# Side-chain swaps in a minibinder for the ribonuclease P protein

The target is the ribonuclease P protein component from *Aeriscardovia* sp.

Target sequence: MNPTLGRVRKHSEFLEVCRGPRTASPHLVFHYSLSSGTGVDFGFSVPKAVGCAVERNKVKRRLRACCRDLAGSLPEGARVVLRARPSAAAAGFWDLHSEVEGAFLKIASEA

Starting binder: NEIIRGIEEAIRLLRGAREVDDRAYDEIIRAFRRLERVLRRQGEGNLLRRVQTMLEALQKVRKRPDTREGRRKKRRMFRIVANPLEKIRDRLLQ

Structure prediction before any mutation:
């Protein structure tokens, strides 16, 4: 069963997940929350240090695509906020994809 | 192809396990160790790192207690690891 790609909709949910456990990779930081709900929800933080609006939107779209591809690696009820480091703008897509893959495996191993 | 055969053996063990117990985990860990050696020898650094991350996840979940929930999580990890391995195999076969 593949979870539907959900969004962390409420600002308060976003902040709550960001206060929880984290893991990091060369270009990304992941905050996560593991609950007993259903589905998998994602939030994205691409700060101004990453680049201009066009660059930030490109990074956000790439991360969303990675999450769509890799969501099956997360347990039901997972909420993950992905924060881009400034270096993410220059990273290759497959570098970002590999980092997301590794982080999701780590998160899943803790659930 | 030695890499493809190693990946296919890992997939077979992950998908075919009837009981996901310590013996099943020992078998898959040994298969991943063999795959590591092949990947290192052939200079496949990116794939090696991905396989090592999968192995670390398997080893961590293996430590879960032998409860109904722990066994469920151990079975789930087999499925989670098998999916990316199947994608890798499919790309290598193209």
């Amino acid at each position: 069963m593949n979870p539907t790609l959900g969004r962390v909709r409420k600002h308060s949910e976003f902040l709550e997940v960001c206060r929880g456990p984290r893991t990091a990779s060369p270009h990304l930081v992941f905050h996560y929350s593991l609950s007993s709900g259903t589905g998998v929800d994602f939030g994205f933080s691409v700060p101004k240090a990453v680049g201009c609006a066009v660059e930030r939107n490109k990074v956000k779209r790439r991360l969303r695509a990675c999450c769509r591809d890799l969501a099956g690696s997360l347990p039901e009820g997972a909420r993950v906020v992905l924060r881009a480091r400034p270096s993410a703008a220059a990273a290759g897509f497959w570098d970002l994809h590999s980092e997301v893959e590794g982080a999701f495996l780590k998160i899943a191993s803790e659930a | 192809n030695e890499i493809i055969r190693g990946i296919e053996e890992a997939i077979r063990l992950l998908r075919g396990a009837r009981e996901v117990d310590d013996r099943a985990y020992d078998e898959i860990i040994r298969a991943f160790r063999r795959l590591e050696r092949v990947l290192r020898r052939q200079g496949e650094g990116n794939l090696l790192r991905r396989v090592q991350t999968m192995l670390e996840a398997l080893q961590k979940v293996r430590k879960r207690p032998d409860t109904r929930e722990g066994r469920r999580k151990k079975r789930r990890m087999f499925r989670i690891v098998a999916n990316p391995l199947e994608k890798i195999r499919d790309r290598l076969l193209q």

All structures and binding outcomes here are predictions from modelled interfaces, not measurements.

## 1. Arg50 to Lys and Lys73 to Arg

Binder Arg50, in helix 3, forms a salt bridge with target Glu101. Binder Lys73, in helix 4, hydrogen bonds to the backbone of target Ala111.

The predicted effect is negative, so the starting design remains the running best. Arg73 keeps the backbone bond, but Lys50 only grazes the target. The shorter lysine probably reaches Glu101 less well, though the swaps are not tested separately.

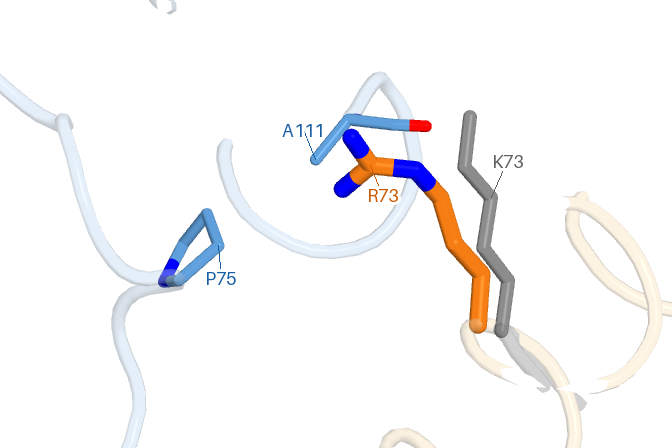
Lys73 to Arg near target Pro75 and Ala111, with the old side chain gray, the new one orange and target residues blue. Dashes in these pictures mark polar contacts in a single prediction; the text follows the consensus of the predictions, so the two can differ.

## 2. Val61 to Trp

Binder Val61, in helix 3, rests against target Ser109.

Computed binding goes down. Tryptophan adds hydrogen bonds to the target backbone at Ala108 and Ser109, but binder Arg64 loses its bond to target Glu110, and binder Lys73 lets go of target Ala111. The bulky ring seems to displace useful neighbours.

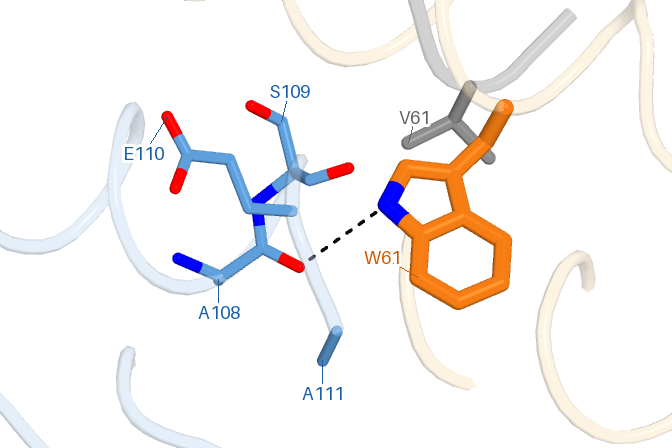
Val61 to Trp beside target residues Ala108 through Ala111.

## 3. Ala10 to Leu and Ala57 to Val

Binder Ala10, in helix 1, has no lasting contact with the target. Ala57, in helix 3, just brushes target Leu105 and Ser109.

Predicted affinity is much higher, and this variant becomes the running best. Val57 nestles against target Leu105, Lys106 and Ser109, plausibly filling space that alanine leaves empty. Leu10 stays off the interface, but an indirect contribution cannot be excluded.

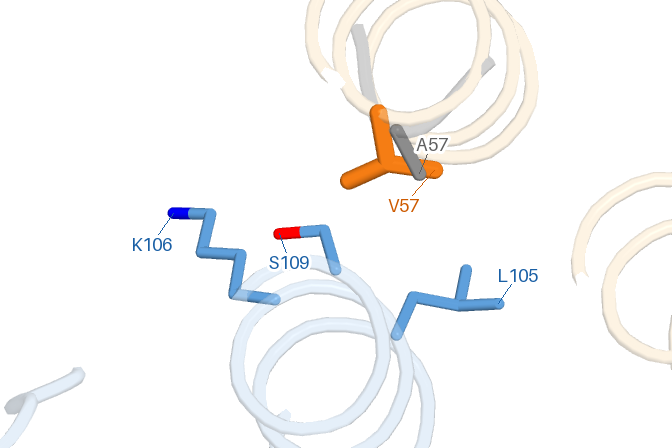
Ala57 to Val with target Leu105, Lys106 and Ser109.

## 4. Arg64 to Lys and Lys87 to Arg

From a binder loop, Arg64 hydrogen bonds to the target backbone at Ser109 and Ala111. Binder Lys87, in helix 4, forms a salt bridge with target Asp69.

The prediction is essentially unchanged, and neither swap is kept. Lys64 holds only Ala111, while Arg87 retains the bridge and adds a bond to the Asp69 backbone. The loss and gain may cancel, or both may be minor.

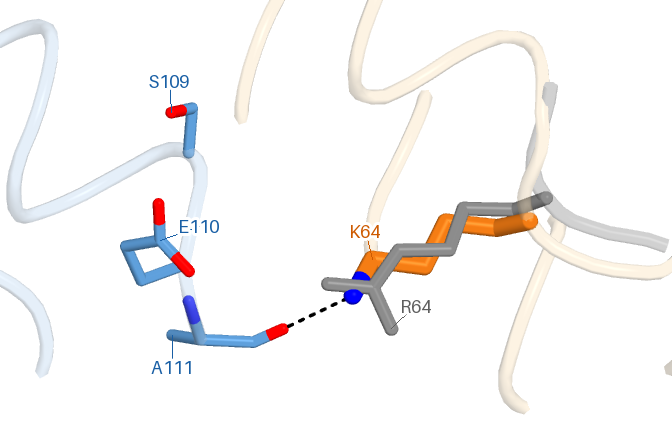
Arg64 to Lys near target Ser109, Glu110 and Ala111.

## 5. Val57 to Ile

Binder Val57 sits against target Leu105, Lys106 and Ser109.

The modelled interaction gets weaker. Isoleucine keeps Leu105 and Lys106 but loses Ser109. One extra carbon appears to be enough to spoil a close fit.

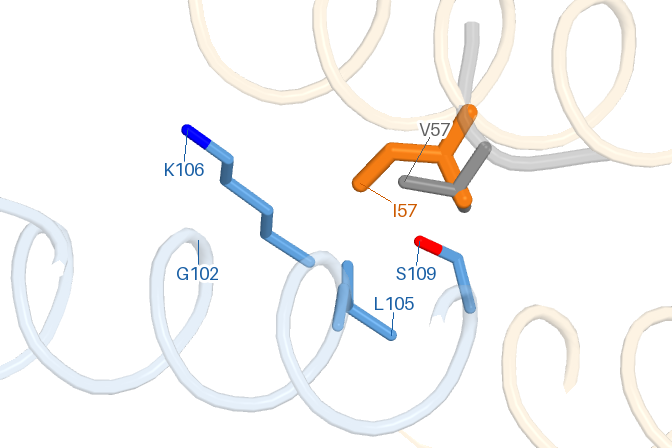
Val57 to Ile among target Gly102, Leu105, Lys106 and Ser109.

## 6. Glu86 to Ala

Binder Glu86, in helix 4, makes no persistent contact with the target.

Computed binding stays about level, and the swap is not adopted. Alanine does not engage the target either, which suggests that the charge here matters little.

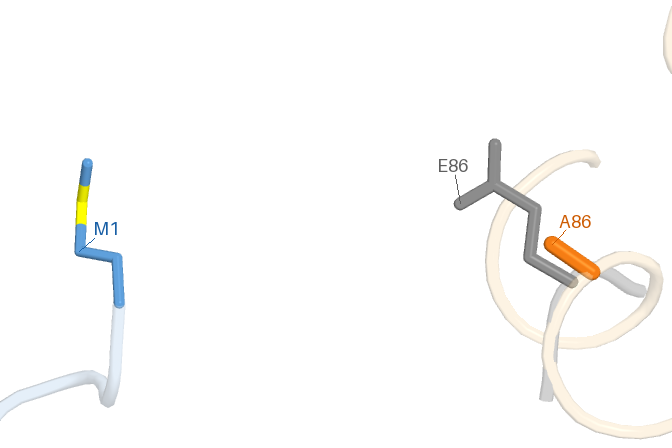
Glu86 to Ala, shown with target Met1.

## 7. Ile80 to Phe

Binder Ile80, in helix 4, touches target Ser73 and Ala108.

This variant comes out ahead in the prediction and takes over as the running best. Phe80 lies along the target loop from Gly72 to Pro75, still reaches Ala108, and makes a backbone hydrogen bond to Ser73. Binder Met77 also gains contact with target Leu105. The broad, flat ring probably covers this patch more fully than isoleucine can.

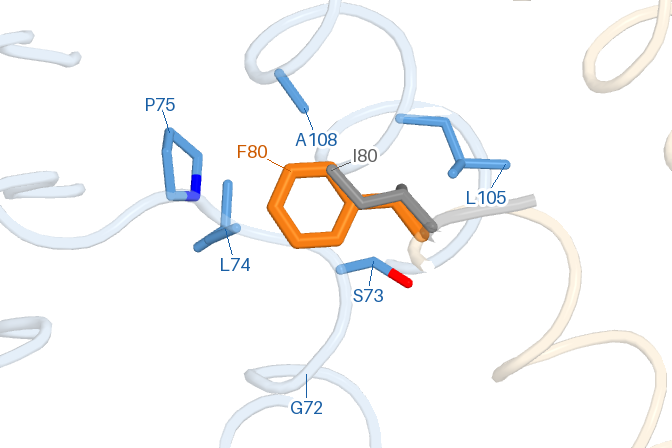
Ile80 to Phe with the target's Gly72 to Pro75 loop, Leu105 and Ala108.

## 8. Arg50 to Glu and Arg91 to Lys

Binder Arg50 touches target Ser98 and pairs with Glu101. Binder Arg91, in helix 4, leans on target Trp94.

Predicted affinity is lower. Glu50 hydrogen bonds to target His97 and Ser98, and Lys91 finds target Asp69, but Glu50 also puts a negative charge next to Glu101. Farther along helix 3, binder Val57 loses target Lys106 and Ser109, and binder Lys60 loses its salt bridge to target Glu110. The binder seems to shift, giving up better contacts than it gains.

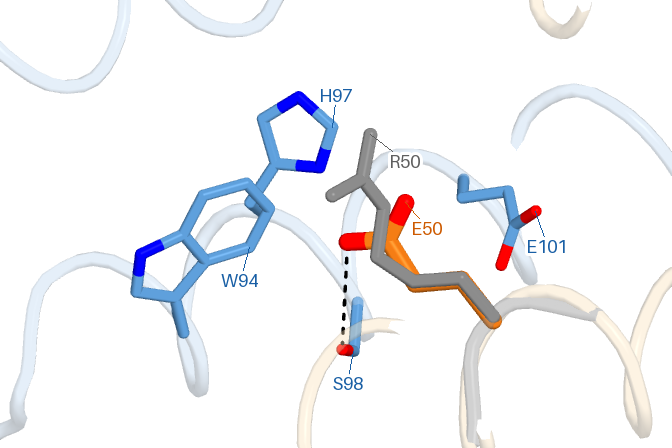
Arg50 to Glu near target Trp94, His97, Ser98 and Glu101, with the old binder laid onto the new pose.

## 9. Pro84 to Ser

Binder Pro84, in helix 4, rests against target Glu101.

The predicted effect is strongly negative. Serine gains a hydrogen bond to Glu101, but binder Phe80 moves toward target Phe104 and Leu105, losing Gly72 and its bond to Ser73. Binder Met77 loses target Leu105. Proline restricts the backbone, so it may shape helix 4 in a way that seats these residues.

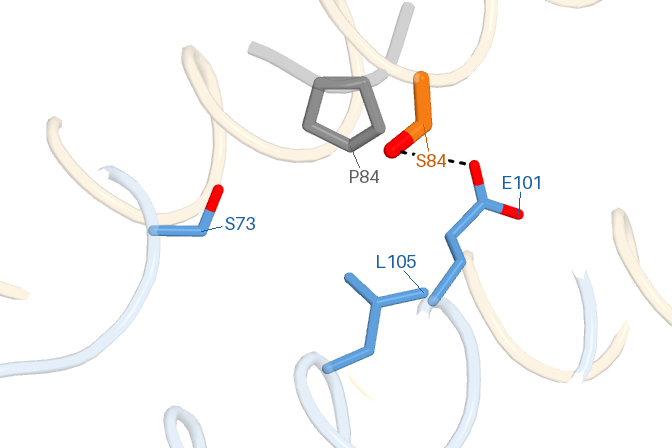
Pro84 to Ser with target Ser73, Glu101 and Leu105.

## 10. Arg50 to Glu and Arg91 to Met

In the running best, binder Arg50 pairs with target Glu101, and binder Arg91 contacts target Trp94.

Computed binding goes down sharply. Met91 keeps Trp94, but Glu50 again sits near the like charge of Glu101, with the same losses at binder Val57 and Lys60 as in variant 8. Unlike lysine, methionine cannot pair with target Asp69, which may explain the larger drop.

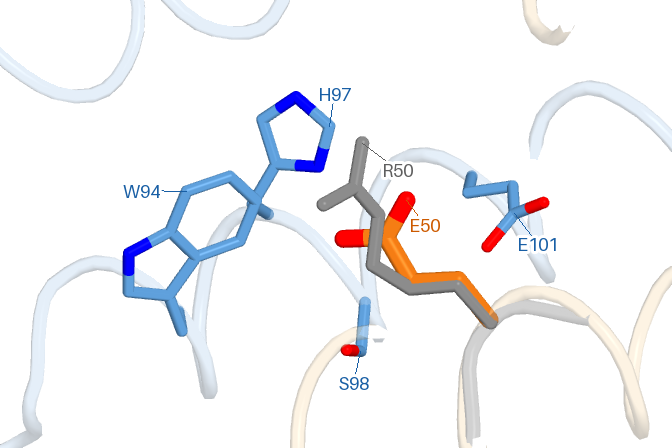
Arg50 to Glu beside target Trp94, His97, Ser98 and Glu101, with the old binder superimposed on the new pose.

## 11. Val57 to Tyr and Lys60 to Asp

Binder Val57 contacts target Leu105, Lys106 and Ser109. One helical turn away, Lys60 forms a salt bridge with target Glu110.

The pair comes out behind in the prediction. Tyr57 touches the same residues as valine, but Asp60 makes no bridge, and binder Lys73 loses its bond to target Ala111. The reversed charge, the larger ring or both could be responsible.

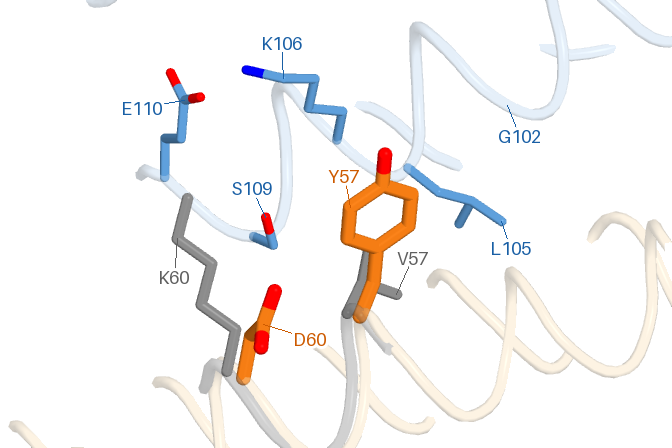
Val57 to Tyr and Lys60 to Asp, with target Leu105, Lys106, Ser109 and Glu110.

## 12. Asn46 to Asp

Binder Asn46, in helix 3, only skims target Ser98.

Predicted affinity hardly moves, and the running best stands. Aspartate loses even that light touch, so the contact is probably dispensable.

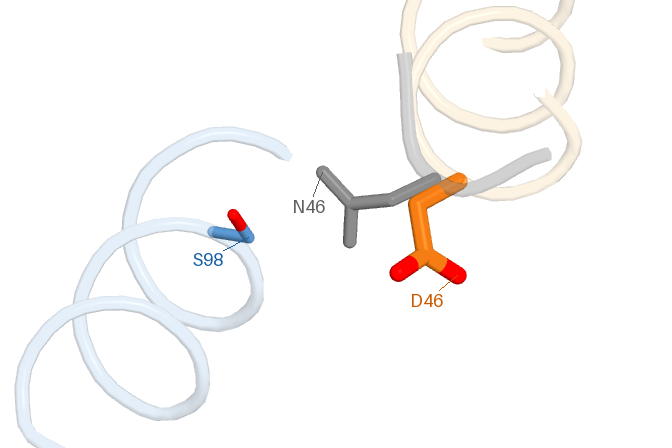
Asn46 to Asp near target Ser98.

## 13. Val61 to Asn and Phe80 to Met

Binder Val61 meets target Ser109, while binder Phe80 spans the target's Gly72 to Pro75 loop and Ala108.

The modelled interaction gets much weaker. Polar Asn61 no longer engages the target. Met80 gives up Gly72, Ala108 and the hydrogen bond to Ser73, and binder Met77 loses target Leu105. Looser packing at both sites is the likely cause.

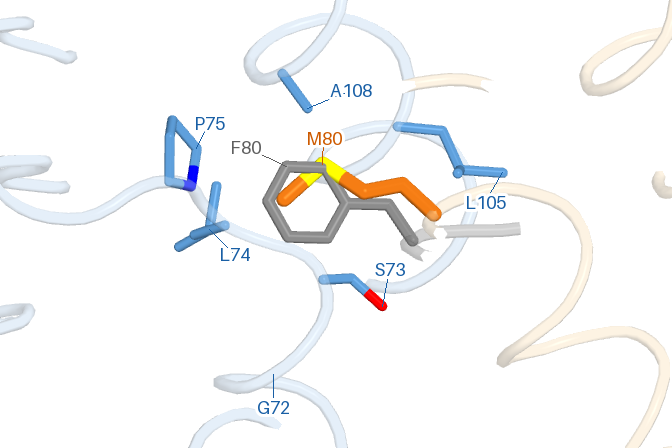
Phe80 to Met with target Gly72 through Pro75, Leu105 and Ala108.

## 14. Val57 to Ile and Lys60 to Ile

Binder Val57 fits against target Leu105, Lys106 and Ser109, and binder Lys60 pairs with target Glu110.

The predicted effect is negative. Ile57 again misses Ser109, and uncharged Ile60 finds no partner. Since Ile57 alone lowers predicted affinity, the cost of losing the bridge remains unclear.

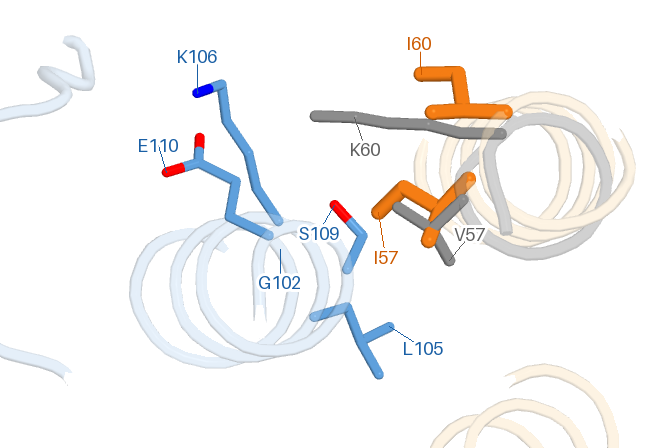
Val57 to Ile and Lys60 to Ile, facing target Leu105, Lys106, Ser109 and Glu110.

## 15. Lys60 to Glu and Asn83 to Thr

Binder Lys60 bridges to target Glu110. Binder Asn83, in helix 4, hydrogen bonds to the backbone of target Gly72.

Computed binding goes down. Glu60 loses the bridge, and the shorter Thr83 touches Gly72 without bonding to it. Either lost polar interaction could account for the decline.

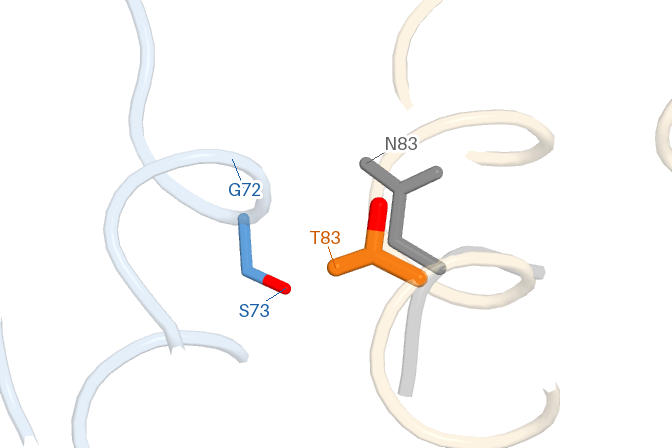
Asn83 to Thr beside target Gly72 and Ser73.

## 16. Phe80 to Met

Binder Phe80 covers target Gly72 to Pro75 and Ala108.

Predicted affinity is lower, though by less than in variant 13. Methionine keeps Ser73, Leu74 and Pro75 but loses the rest, including the backbone hydrogen bond. A flexible chain seems a poor substitute for the ring, and the comparison implies that Asn61 adds its own penalty in variant 13.

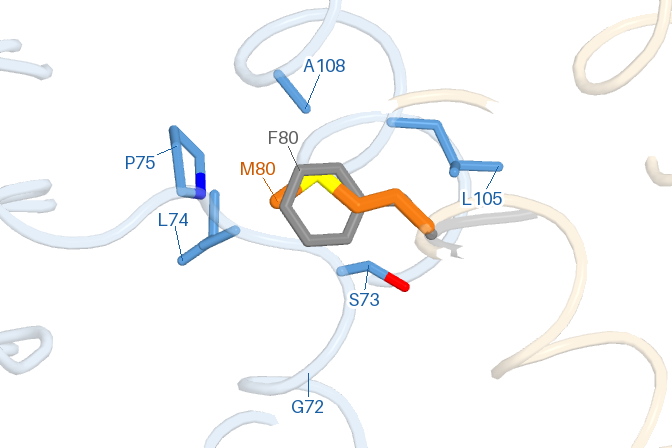
Phe80 to Met against the target's Gly72 to Pro75 loop, Leu105 and Ala108.

## 17. Lys60 to Met and Arg91 to Phe

Binder Lys60 pairs with target Glu110, and binder Arg91 lies against target Trp94.

This variant comes out behind in the prediction. Met60 merely grazes target Ser109, and Phe91 does not settle on Trp94. Neither nonpolar side chain appears to replace the contact it removes.

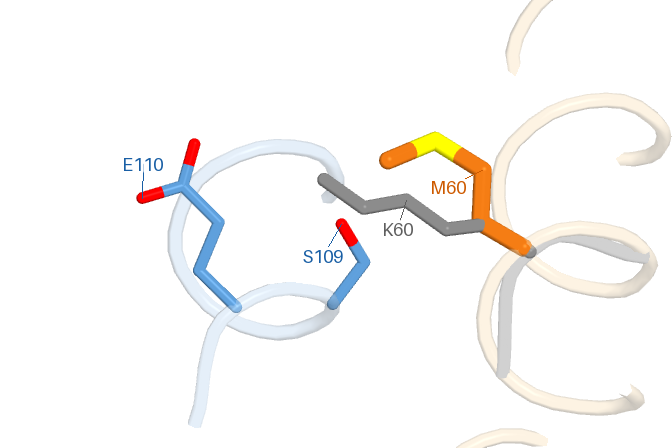
Lys60 to Met near target Ser109 and Glu110.

## What this target wants from a binder

The best design overall is variant 7, which carries Ala10 to Leu, Ala57 to Val and Ile80 to Phe. Its predicted affinity is much higher than the starting design's, and its interface is modelled with confidence.

Final binder: NEIIRGIEELIRLLRGAREVDDRAYDEIIRAFRRLERVLRRQGEGNLLRRVQTMLEVLQKVRKRPDTREGRRKKRRMFRFVANPLEKIRDRLLQ

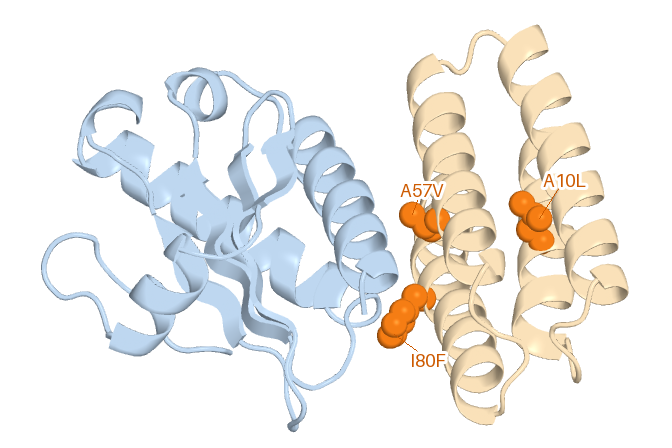
The final complex, with the target pale blue, the binder pale orange and the side chains that differ from the start as orange spheres.

The predictions favor closely fitted nonpolar side chains on binder helices 3 and 4. Compact valines suit positions 57 and 61, facing the target helix from Leu105 to Ser109. Phenylalanine suits position 80, across the target's Gly72 to Pro75 loop, and Pro84 appears to help hold it there.

Around this core, the predictions favor positive charges facing the target's acidic residues: Arg50 for Glu101, Lys60 for Glu110, and lysine or arginine at 87 for Asp69. Binder Arg64, Lys73 and Asn83 add hydrogen bonds to the target backbone. These polar preferences are less certain, because each position changes only in paired swaps. Binder positions 46 and 86 tolerate the swaps tried.

The predictions count against extra bulk at binder positions 57 and 61, a negative charge at 50 or 60, and giving up Phe80 or Pro84. A new hydrogen bond tends not to pay when it unseats the contacts around it.